The binder covered a surface made mostly of β-strands on 50S ribosomal protein L19 from Francisella tularensis. Phenylalanine, isoleucine and valine side chains lay exposed there, with lysines, glutamates and a glutamine around them. All structures and outcomes described here were computed, and none was confirmed by experiment.

Target sequence: FNPGDYITVNFWIKEGDKQIIQAFKGFVIIKRNRGIHSAFTVRKMSSGMGVEITFKTHSPLIDSIIVEKIADVRRAKL

Starting binder, an 87-residue minibinder: SEEEEERKKELRKEIRKLIIEIFKKIDIALERVKSQREAKRVQRMYNAYFSYLEEAQEAIDKDSLEMLEEVAQKLKRLLREVERALQ

Computed backbone of the complex, before any changes:
């Protein structure tokens, strides 16, 4: 996934064989590829206002990342 | 002890309930935002939530009564803050 894509970040808490999965949906605004230090920032918009969450790409809390809509534009920030 | 193990079981169940409830309510708070000040308040709620989620996972992994109690208190405080924002 790339900046501009609309994604769902499924995250969870794991307790033995039990888990709770929750979803944060938004646009990718920054993606940093730094090996184990890789991170991405997702912005969720409501009424022109937004919040931004930075996830560590390799965080054990991330269950899955689903690309809902692919941006059709050039790479965002170079 | 058996009492300690039962307390940890209760705390883990409570933490799971809090995690679900807080996230749903923060989402609702975001939908109701009408100002930049309110947006910053919700931003802090999300930041605290994910920080506490990491703490909760660590407490569960280490099976530590002290850590479970600490993160449960933080989650309860966050829930009260979110509920106040929704009033």

The binder laid two helices across this surface. The first contacted it with residues from Arg12 to Leu30, and the second with residues from Ala39 to Ile60. Each round applied its substitutions to the best design so far.

Round 1 introduced R12N and Q43F, and the predicted association with the target was disfavored relative to the starting design. The binder's Arg12 had formed a salt bridge with target Glu15, while its Gln43 had rested against target Val51 and hydrogen-bonded to the backbone of Glu52. Asparagine is short and uncharged, and a phenylalanine side chain cannot make that hydrogen bond. The variant could not be placed reliably on the target, so its own contacts were unknown.

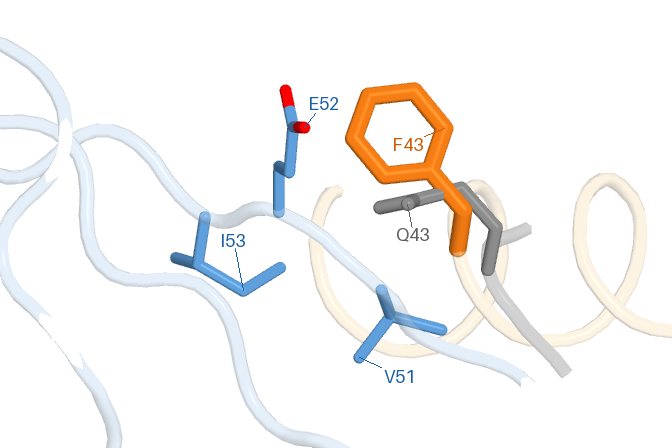
Q43F near target Val51, Glu52 and Ile53, with the old side chain in gray, the new one in orange and the target's residues in blue. Dashes in these pictures mark polar contacts in a single prediction; a bond that most other predictions lack is treated as absent in the text.

Round 2 tested F23P and F50D. If these were made, binding would probably be severely compromised. The binder's Phe23 had touched target Phe11, Gln22, Ala23 and Phe24, and its Phe50 had met target Phe11, Ile53 and Phe55. No dependable binding arrangement emerged. Both substitutions removed a ring from the hydrophobic center, with proline likely to distort the first helix and aspartate bringing a charge to a nonpolar patch.

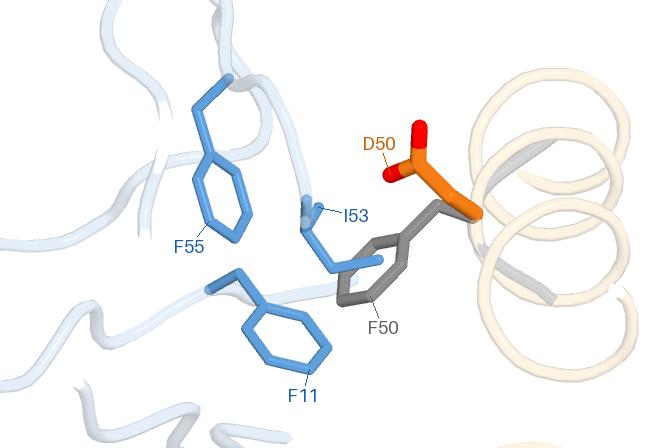
F50D near target Phe11, Ile53 and Phe55, with the variant laid onto the earlier design's pose.

Round 3 made Q36E and N47Q, and due to this pair the modelled interaction was reinforced. Before and after, binder position 36 only grazed target Met49, and position 47 only grazed target Glu52 and Ile53. The binder's unchanged Gln43 gained side-chain packing against target Glu52, but the contacts otherwise did little to explain the gain. Both substitutions were carried forward.

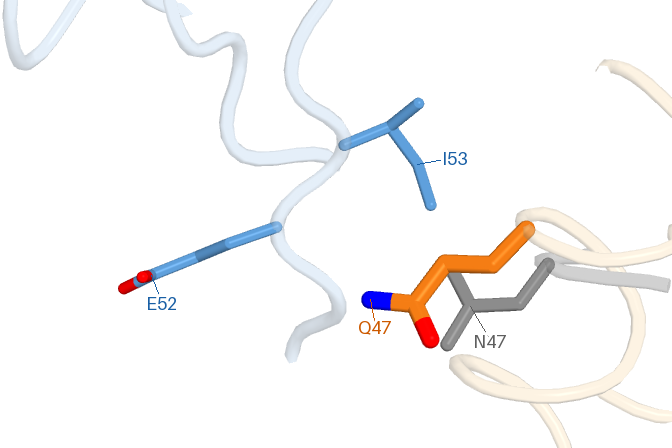
N47Q beside target Glu52 and Ile53.

For the binder carrying R12Y and L30S in round 4, the predicted association was disfavored relative to the best design so far. Binder Tyr12 still lay against target Glu15, without the salt bridge. Binder Leu30 had covered target Lys44, Ser46 and Val51 and made a backbone hydrogen bond to Ser46, whereas serine reached only Lys44, to which it hydrogen-bonded. New polar contacts also appeared, from binder Asp27 and Tyr46 to target Lys44 and from binder Glu31 to target Ser46. They apparently did not make up for what was lost.

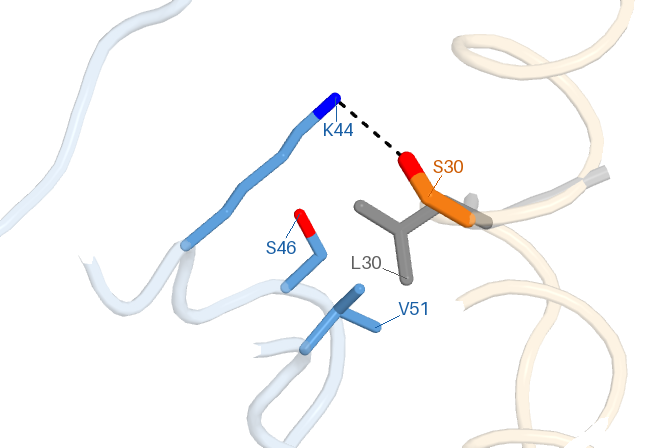
L30S near target Lys44, Ser46 and Val51.

If round 5's L30A and L53I were made, binding would probably be compromised. Binder Ala30 kept the backbone hydrogen bond to target Ser46 but lost all of leucine's side-chain packing. On the second helix, Ile53 touched target Phe11 and Leu61 just as leucine had. The shrunken side chain at position 30 was therefore the likelier cause, although isoleucine also suits a helix less well than leucine does.

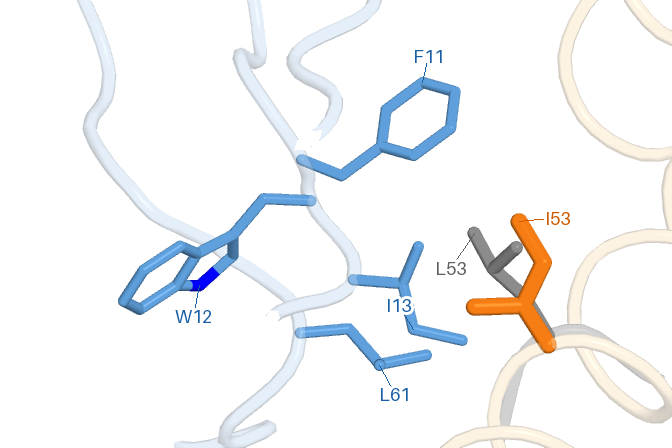
L53I near target Phe11, Trp12, Ile13 and Leu61.

Round 6 brought R16P and Y46W, which were predicted to undermine the interaction. Binder Pro16 stayed against target Ile20 but gave up arginine's salt bridge to Glu15, along with its like-charge approach to Lys18. Binder Trp46 kept tyrosine's contacts with target Phe24 and Ile53 but lost Val51. Binder Ile19 gained a backbone hydrogen bond to target Gln22, while binder Phe23, Tyr49 and Leu53 all came away from target Phe11. The larger ring or the proline in the helix may have shifted how the binder sat.

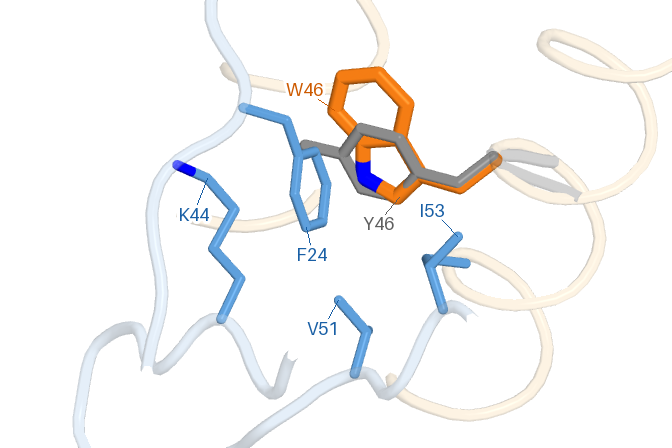
Y46W near target Phe24, Lys44, Val51 and Ile53.

With I20V, L30K and L53F in round 7, the predicted association was strongly disfavored, and the binder's position on the target became uncertain. Its Ile20 had touched the target's own Ile20, and its Leu53 had rested on target Phe11 and Leu61. Valine offered less surface at the first site, and phenylalanine needed more room at the second. Lysine at binder position 30 would have put a positive charge near target Lys44. Any of these could have contributed.

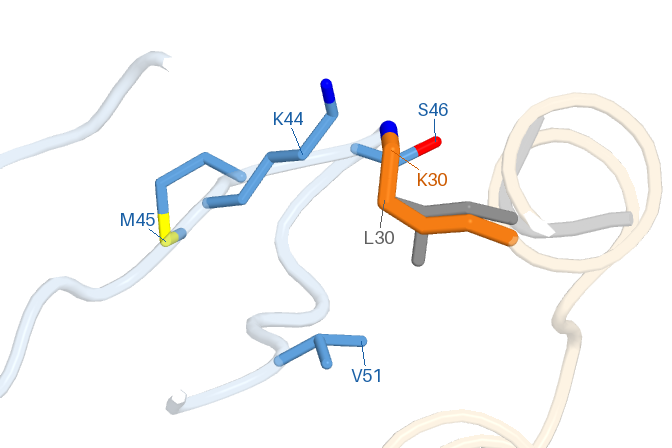
L30K near target Lys44, Met45, Ser46 and Val51.

Round 8 combined I20Y, Y46E and L53I. If these were made, binding would probably be badly compromised, and the modelling did not settle on a credible complex. Binder Tyr46 had lain over target Phe24, Val51 and Ile53, a nonpolar patch poorly suited to glutamate's charge. That was a plausible cause, but it could not be separated from the bulkier ring facing target Ile20 or the branched side chain facing target Phe11 and Leu61.

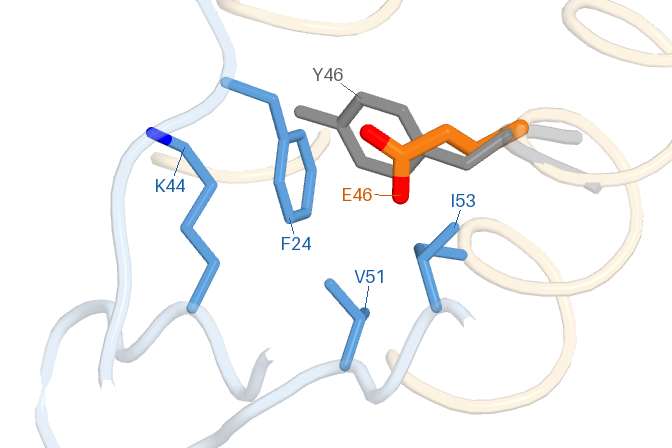
Y46E near target Phe24, Lys44, Val51 and Ile53, with the variant laid onto the earlier design's pose.

Due to L30F and V42I in round 9, the computed interaction was reinforced. Binder Phe30 kept leucine's contacts with target Lys44, Ser46 and Val51, including the backbone hydrogen bond, and extended to Met45, Met49 and Gly50. A flat ring can lie close to the backbone where a glycine leaves it exposed. Binder Ile42, by contrast, only brushed target Val51, against which valine had sat firmly. The ring thus seemed the likelier source of the gain, and both substitutions were kept.

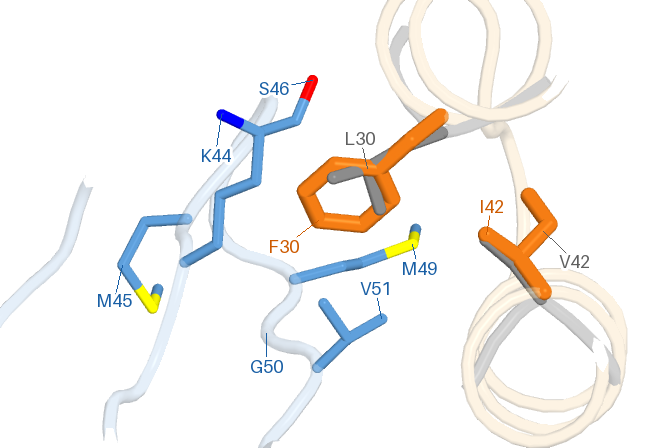
L30F and V42I with target Lys44, Met45, Ser46, Met49, Gly50 and Val51.

For the binder carrying I20K and E31D in round 10, the predicted association was on par with the best design so far. Binder Lys20 still rested against target Ile20, presumably using the hydrocarbon part of its side chain. Binder Asp31 lightly touched target Ser46, as glutamate had, and also Ser47. The contacts had hardly changed, and the pair was not carried forward.

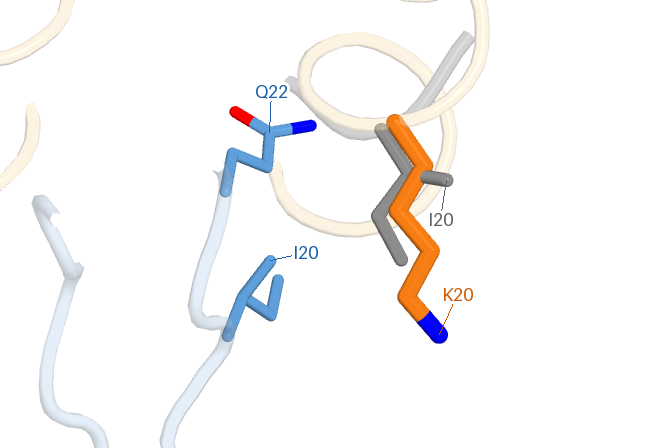
I20K near target Ile20 and Gln22.

If D27V and F30I were made, as in round 11, binding would probably be greatly compromised. The variant had no trustworthy placement on the target. Binder Asp27 was by then only in marginal contact with target Lys44, though valine removed a complementary charge there. Isoleucine at binder position 30 remained hydrophobic, but its short, branched shape was unlikely to span the stretch from target Lys44 to Val51 as the ring had.

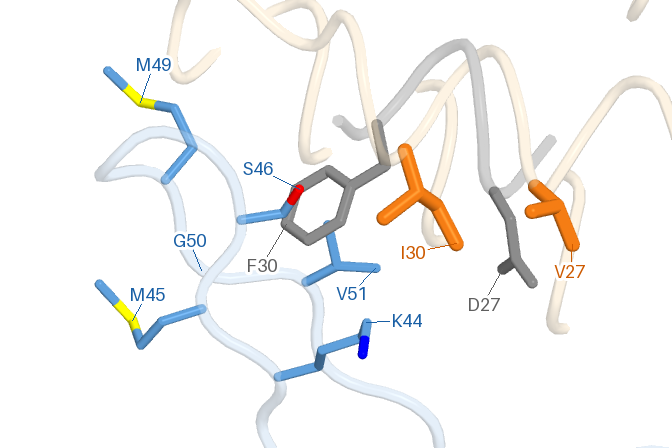
F30I and D27V with target Lys44, Met45, Ser46, Met49, Gly50 and Val51.

Round 12 made E31D, I60F and K62S, and together they reinforced the predicted interaction. Binder Phe60 lay against target Ile13 and Glu15, as isoleucine had, perhaps covering them more fully. Binder Asp31 again skimmed target Ser46 and Ser47, and position 62 had no lasting target contact with either side chain. On the first helix, Arg16 gained packing against target Lys18, and Ile19 against target Ile20. No single substitution could be credited, and all three were carried forward.

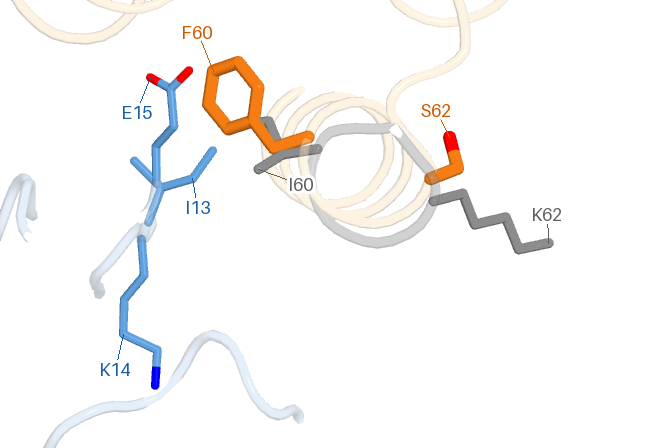
I60F and K62S with target Ile13, Lys14 and Glu15.

With D31E and Q43H in round 13, the modelled association was disfavored relative to the best design so far. Binder Glu31 made the same faint contacts as aspartate with target Ser46 and Ser47. Binder His43 preserved glutamine's packing against target Val51 and Glu52 and its hydrogen bond to the Glu52 backbone, and binder Ala39 gained a contact with target Met49. The contacts did not account for the decline.

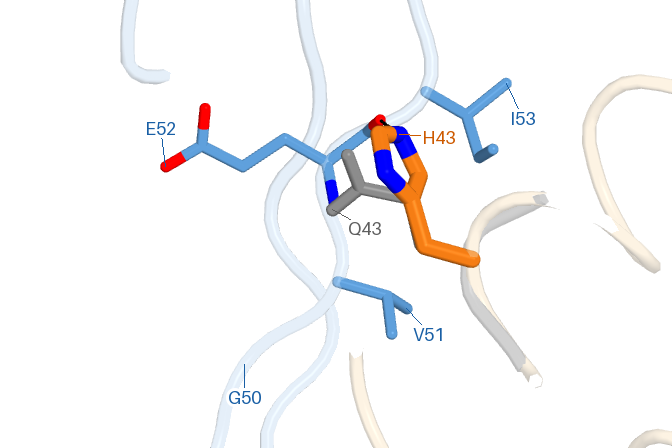
Q43H near target Gly50, Val51, Glu52 and Ile53.

Round 14 tested I19F and Y46M. If these were made, binding would probably be heavily compromised. Binder Phe19 kept target Ile13 but lost Ile20, and binder Met46, like tryptophan earlier, kept target Phe24 and Ile53 but lost Val51. Farther away, the salt bridge from binder Arg12 to target Glu15 disappeared, as did binder Gln57's contact with target Ile13 and its hydrogen bond to the Lys14 backbone. Binder Ile42 and Phe60 picked up target Val51 and Lys14, respectively. The spread of these changes suggested that the helices had resettled into a poorer fit.

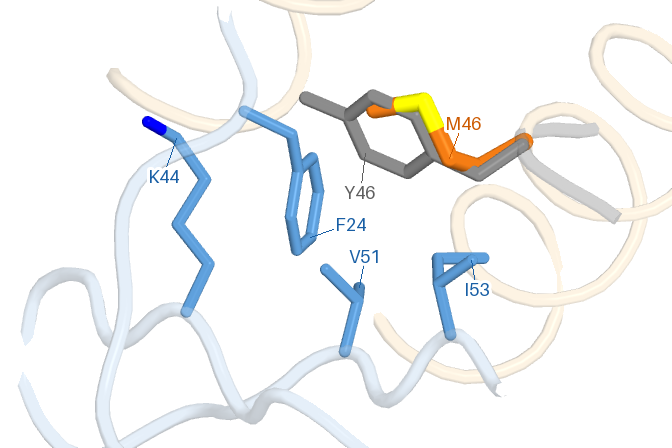
Y46M near target Phe24, Lys44, Val51 and Ile53.

Due to R12K and Y49H in round 15, the predicted interaction was reinforced. Binder Lys12 stayed against target Glu15 without arginine's salt bridge, and binder His49 kept tyrosine's hydrogen bond to target Gln22 with a smaller ring. Binder Ile19 lost its contact with target Ile13. These contacts did not explain the improvement, but they suggested that the salt bridge was dispensable. Both substitutions were kept.

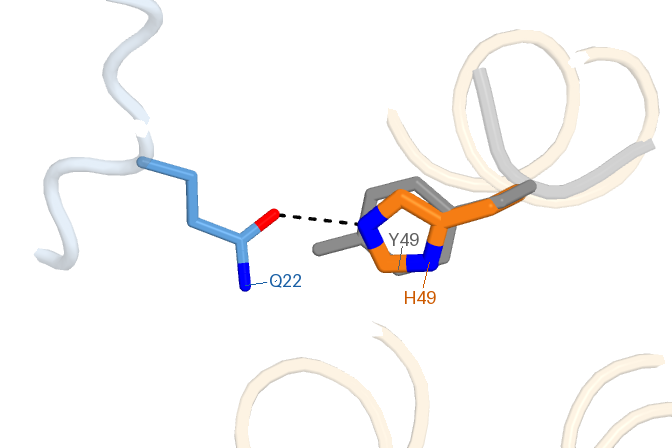
Y49H beside target Gln22.

For the binder carrying I19Q and Y46I in round 16, the predicted association was strongly disfavored, and no reliable complex was obtained. Binder Ile19 had rested against target Ile20 and made a backbone hydrogen bond to Gln22, and glutamine made that side chain polar. Isoleucine at binder position 46 was nonpolar but probably lacked tyrosine's reach across target Phe24, Val51 and Ile53.

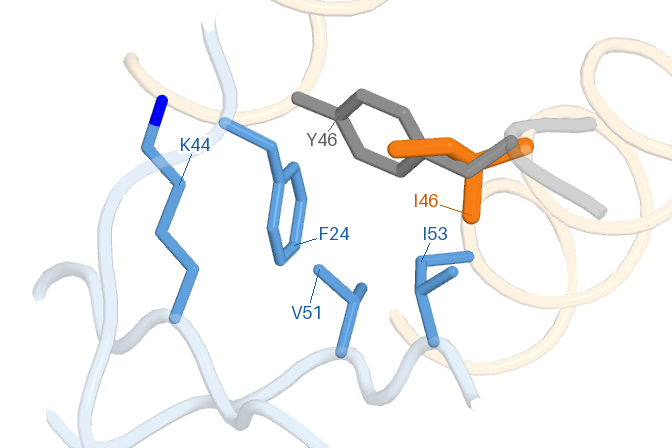
Y46I near target Phe24, Lys44, Val51 and Ile53.

The best design overall came from round 15 and carried R12K, L30F, E31D, Q36E, V42I, N47Q, Y49H, I60F and K62S. Its interface was confidently modelled, and its predicted binding was far better than that of the starting design.

Final sequence: SEEEEERKKELKKEIRKLIIEIFKKIDIAFDRVKSEREAKRIQRMYQAHFSYLEEAQEAFDSDSLEMLEEVAQKLKRLLREVERALQ

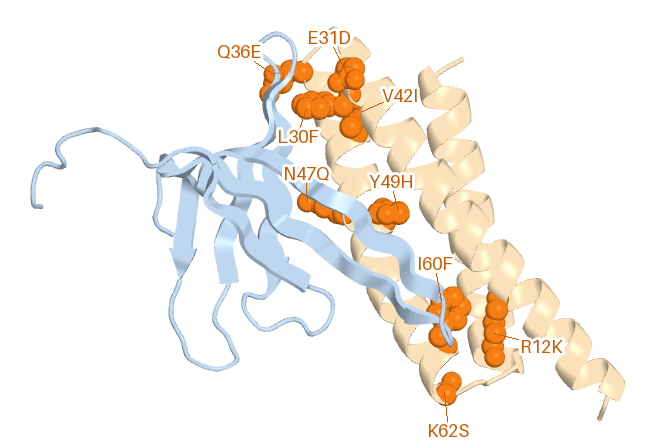
The whole final complex, with the target in pale blue, the binder in pale orange and the side chains that differ from the start as orange spheres.

Every round changed several residues, so preferences at single positions remained inferences. The predictions favored a binder with aromatic rings over the target's nonpolar strands: Phe30 along the stretch from target Lys44 to Val51, Tyr46 over target Phe24, Val51 and Ile53, Phe50 against target Phe11, Phe24 and Phe55, and Phe23 against target Gln22 and Ala23. Around these, they favored binder Phe60 over target Ile13 and Glu15, with aliphatic Ile19 and Leu53 against target Ile20 and Ile13, respectively. The favored polar contacts were hydrogen bonds from binder Gln43 and Gln57 to the target backbone at Glu52 and Lys14, another from His49 to target Gln22, and a salt bridge from Arg16 to target Glu15. Lysine was accommodated at binder positions 12 and 20.

The predictions disfavored designs with prolines in the first helix, charges in place of the central hydrophobic residues, or small or β-branched side chains at position 30. They also disfavored every variant that replaced binder Ile19, Gln43, Tyr46 or Leu53. At position 46 that included hydrophobic residues both larger and smaller than tyrosine, suggesting that this surface needed a matching shape as well as nonpolar chemistry.